An aspartate in a loop of peptide deformylase, followed by a glycine and a valine, presents both a negative charge and exposed backbone to the nanobody studied here. Every structure and binding effect described is computed, not measured.

Target: MSVYQVITVPNDILRGKALPVKEINAGVLRVLDNMRDTMYAADGVGLAAPQIGIPKRMIVVDIGENLLELINPEILKQEGNQLGSEGCLSVPGIVGRVNRAKKVLVKGLDRNGQELNFAAVDLLAKVLQHEIDHLEGILFIDKAIETRIEKL

Starting nanobody: EVQLVESGGGLVQPGRSLTLSCAASGFSFSGFGMGWYRQAPGKQRELVAAIAGSRTYYADSVKGRFTISRDNAKNSIYLQMNSLRPEDTALYYCARLAGFGLRGEPDYWGQGTQVTVSS

Numbering runs sequentially along each chain, without an antibody scheme. Initially, the binder's CDR2 lies against target residues 62–64, while CDR3 reaches the target's D43 loop, its S85–E86 strand and E150. All mutations are in the binder, each made on the working design, the best so far.

What do F32S and A98K do together?

Prediction: The variant underperforms the starting design in silico. Binder F32 originally rests on target G84, while binder A98 touches target V95 and shares a backbone hydrogen bond with target E86. The variant cannot be placed reliably, so its contacts are unknown.

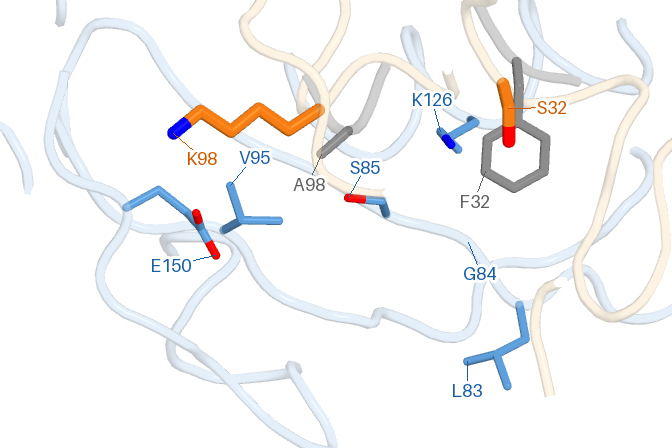
F32S and A98K near target G84, S85 and V95, with old side chains gray, new ones orange and target residues blue. The close-ups each come from a single predicted structure, whose polar contacts are dashed; the text follows the consensus of the predictions, so the two can differ.

How does A98K fare alone?

Prediction: It is predicted to weaken binding, again without a dependable pose. The lysine is enough to do harm, perhaps because a position so close to the target's strand has little room for a long, charged side chain.

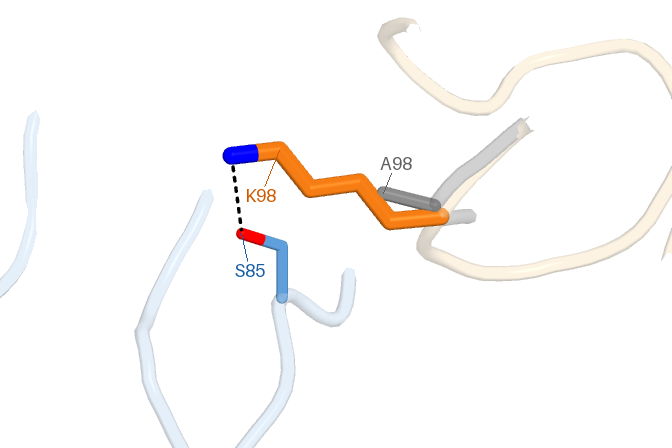
A98K near target S85, with the old binder laid onto the new pose.

What follows from E105Y in CDR3?

Prediction: This variant outperforms in silico and becomes the working design. The glutamate sits beside target E150, a like charge. Tyrosine keeps that contact, adds packing against target G93, V95 and L152, and hydrogen-bonds to the G93 backbone. Relief of repulsion and broader packing probably both contribute.

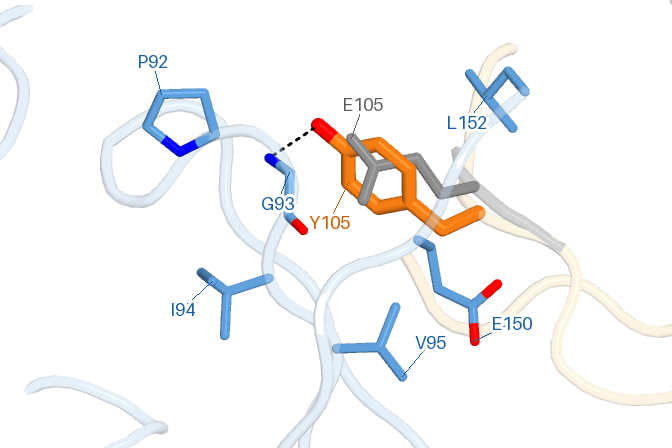
E105Y among target G93, V95, E150 and L152.

What happens with S28Q in CDR1 and L102F in CDR3?

Prediction: Weaker binding is expected. Beforehand, binder S28 only grazes target K102, and binder L102 bonds backbone to backbone with target D43. No trustworthy pose emerges afterward, so the contacts cannot show which mutation is responsible.

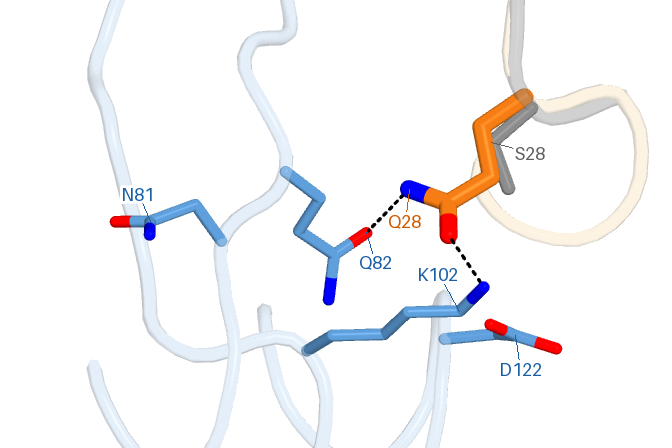
S28Q near target K102 and D122.

How do A52L and G99A affect the design?

Prediction: They are predicted to strengthen binding, and both are kept. In CDR2, leucine packs against target I63, which alanine only brushes, while binder position 99 stays in light contact with target G87. Binder S54 gains a backbone hydrogen bond with target G64, although CDR1 loses contacts with target G84, D122 and K126. A closer CDR2 fit may outweigh those losses.

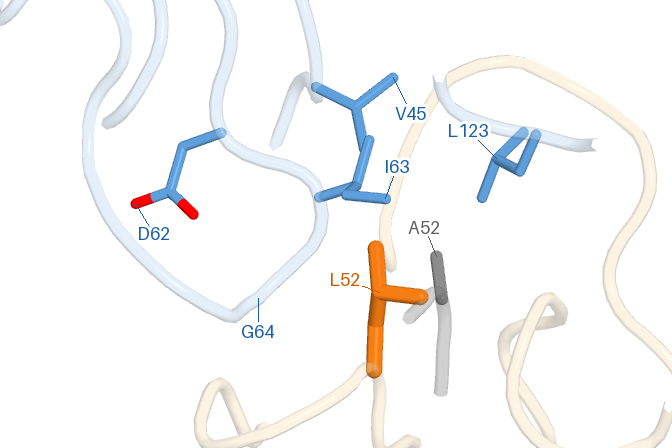
A52L beside target V45, I63 and L123.

What is the effect of R103H with Y105N?

Prediction: In silico, the pair underperforms. Histidine still hydrogen-bonds to target D43 but lacks arginine's salt bridge. Asparagine makes hydrogen bonds with target E150 and K151 while giving up packing on target V95. The new polar contacts apparently do not repay what is lost.

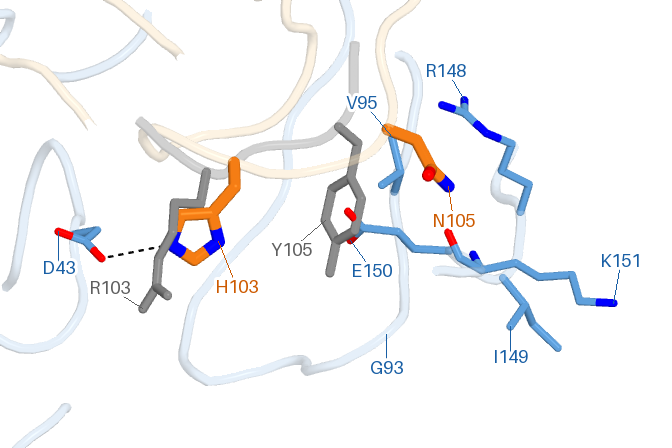
R103H and Y105N with target D43, V95, E150 and K151.

What comes of F100G and G101S in CDR3?

Prediction: The variant outperforms the working design in silico and replaces it. Phenylalanine's packing against target V45, E86, K126, V127 and H130 disappears, but glycine forms a backbone hydrogen bond with V45, and serine bonds to the backbone of target D43. Binder A99 also pairs with the backbone of target S85, and binder A98 settles against that strand. Together, the mutations may let the loop lie closer to the target's main chain.

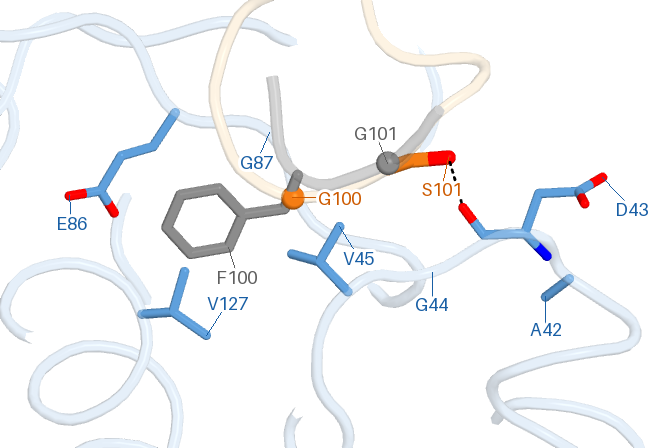
F100G and G101S near target D43, V45 and E86.

How does a variant with S54T and R103W compare?

Prediction: It underperforms by a wide margin in silico. Threonine preserves serine's bonds to target G64, whereas tryptophan lies against target D43 without a salt bridge. Binder G100 and S101 also lose their bonds to that target loop. This points toward R103W, though the mutation is not tested alone.

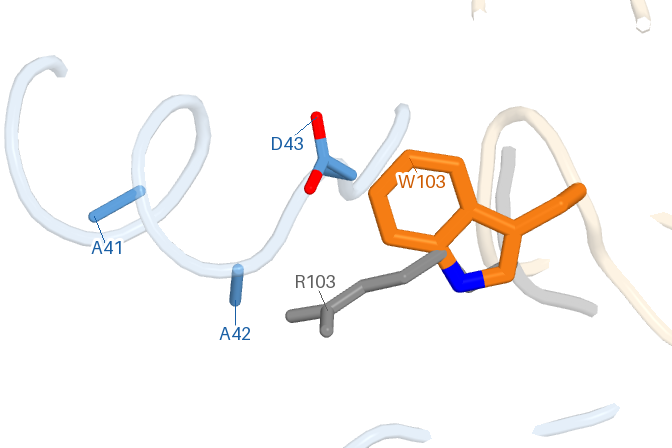
R103W beside target A41, A42 and D43.

What about R103D combined with Y105R?

Prediction: These mutations are predicted to weaken binding greatly. The working design has a salt bridge to target D43 and tyrosine packing around target V95; the variant has no reliable pose. Repulsion between the new aspartate and target D43 is a plausible but unconfirmed cause.

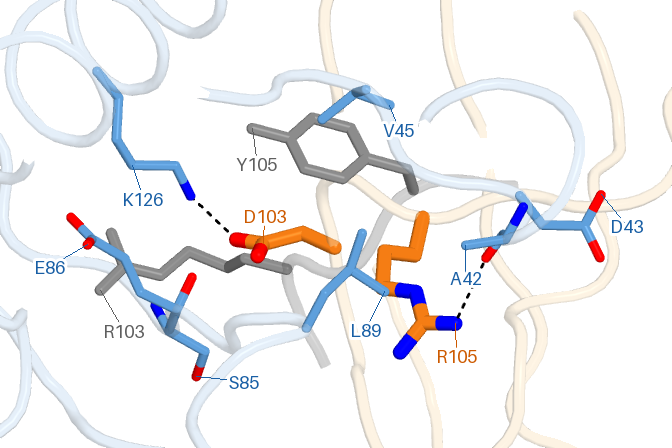
R103D and Y105R with target D43, V45 and E86, the old binder laid onto the new pose.

Where do A99D and G100N lead?

Prediction: Computed binding is much weaker. The backbone bonds from these positions to target S85, G87 and V45 give way to a bond from asparagine to G87, and the aspartate lands near the like charge of target E150. The pose shifts, costing CDR2 contacts with target I63 and G64. Both size and charge may be at fault.

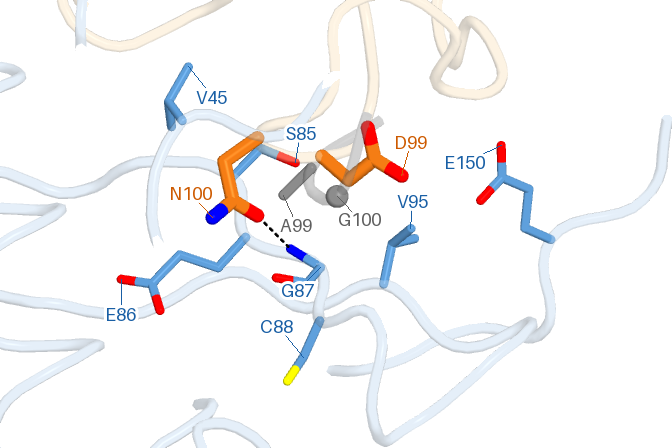
A99D and G100N near target V45, G87 and E150, with the old binder laid onto the new pose.

What do F32H and G33I do in CDR1?

Prediction: They are predicted to strengthen binding greatly, and both join the working design. Neither position has a steady target contact beforehand. Afterward, histidine still has none, isoleucine just grazes target V45, and binder S101 gains a bond to the backbone of target A42. These small changes do not explain so large a gain.

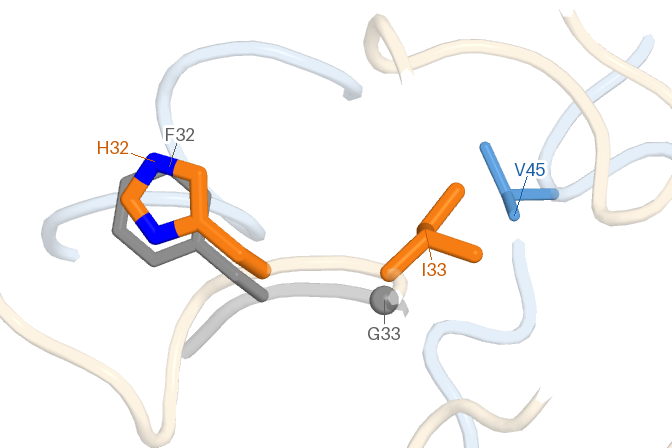
F32H and G33I with target V45.

How do G104T and Y105P fare?

Prediction: The variant roughly ties in silico, so the working design stands. Threonine brushes target G87 and V95, where glycine has no steady contact. Proline keeps packing on target V95 and E150 but not G93, and binder S101 loses its bonds to target A42 and D43. An aromatic ring at binder position 105 seems dispensable in this pairing.

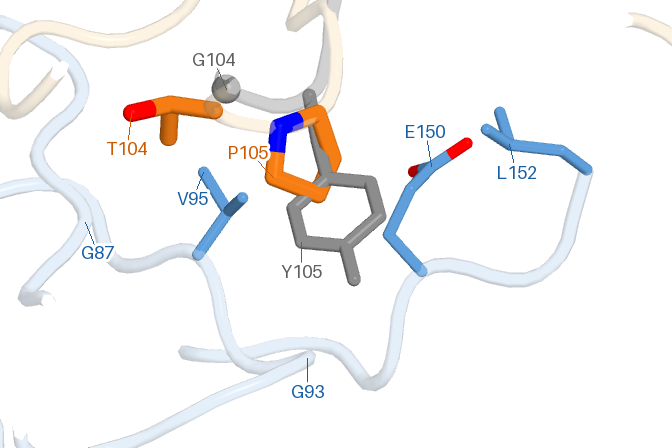
G104T and Y105P near target G87, G93, V95 and E150.

What results from G100L with Y105D?

Prediction: The combination is predicted to weaken binding. Leucine retains the backbone bond to target V45 and adds packing against it and target E86, V127 and H130. Aspartate gains hydrogen bonds, but loses tyrosine's contact with target G93 and V95 and puts a negative charge back beside target E150. That repulsion is a likely cost, though leucine may contribute.

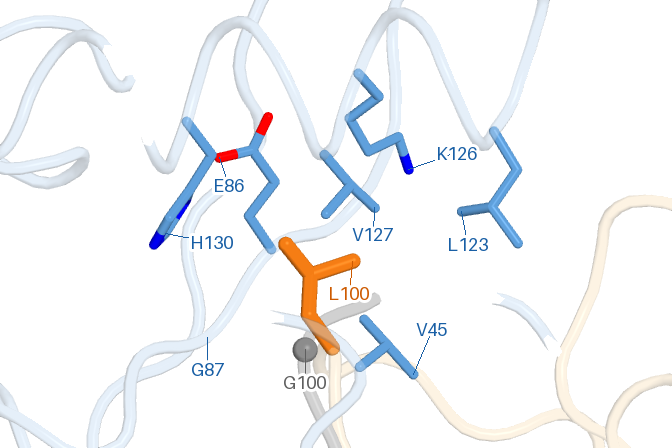
G100L among target V45, E86, V127 and H130.

How does the design respond to A99R and G100T?

Prediction: It underperforms badly in silico. Arginine rests on target G87 but lacks alanine's backbone bonds to target S85 and G87. Threonine keeps the bond to target V45 and adds one to G87, while binder A98 and Y105 lose packing on target E86 and V95, respectively. The extra bulk may unseat CDR3.

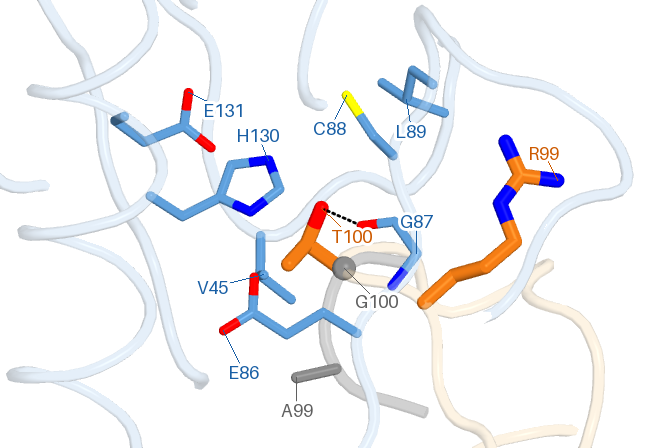
A99R and G100T near target V45, E86 and G87.

What changes with H32Y and Y105L?

Prediction: Modelled binding stays about level, and neither mutation is kept. Binder position 32 still has no steady target contact. Leucine covers target G93, V95 and E150 as tyrosine does, and also reaches target L152, suggesting that nonpolar packing serves here without a ring.

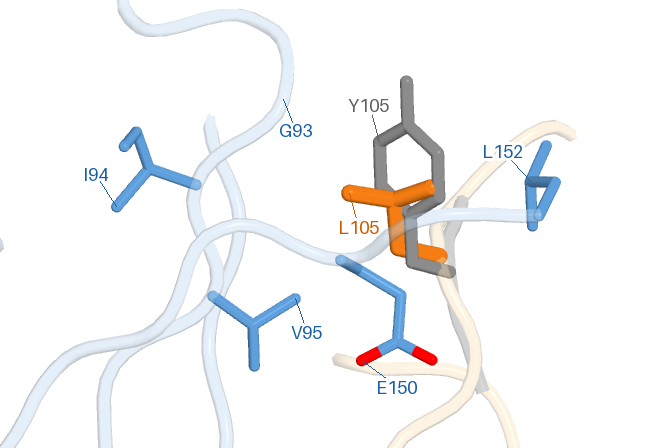
Y105L among target G93, V95, E150 and L152.

The best design overall carries F32H, G33I, A52L, G99A, F100G, G101S and E105Y. It far outperforms the start in silico, with a confidently predicted interface.

Final nanobody: EVQLVESGGGLVQPGRSLTLSCAASGFSFSGHIMGWYRQAPGKQRELVAAILGSRTYYADSVKGRFTISRDNAKNSIYLQMNSLRPEDTALYYCARLAAGSLRGYPDYWGQGTQVTVSS

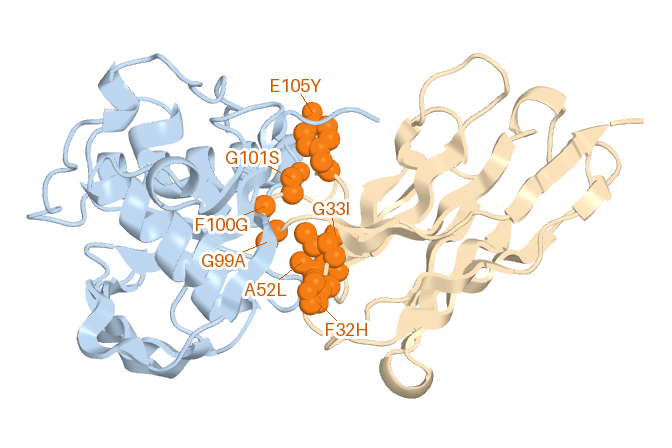
The final complex, with the target pale blue, the binder pale orange and the side chains that differ from the start as orange spheres.

Against this target, the predictions favor a CDR3 with small residues at 98–101. Binder A98 packs on the target's S85–E86 strand, and binder residues 99–102 hydrogen-bond to backbone at target S85, G87, V45, A42 and D43. They also favor arginine at binder 103, paired with target D43, and an uncharged packing side chain at binder 105, such as tyrosine or leucine, against target V95 and E150. In CDR2, the favored arrangement sets binder L52 against target I63 and L123, while binder S54 and R55 bond to the target's backbone. Binder H32 and I33 are favored as a pair, for unclear reasons.

The predictions argue against lysine at binder 98, bulky or charged residues at 99, loss of the positive charge at 103, and acidic residues at 105. Only A98K and E105Y are tested alone, so the other preferences are inferred from paired mutations and modelled contacts.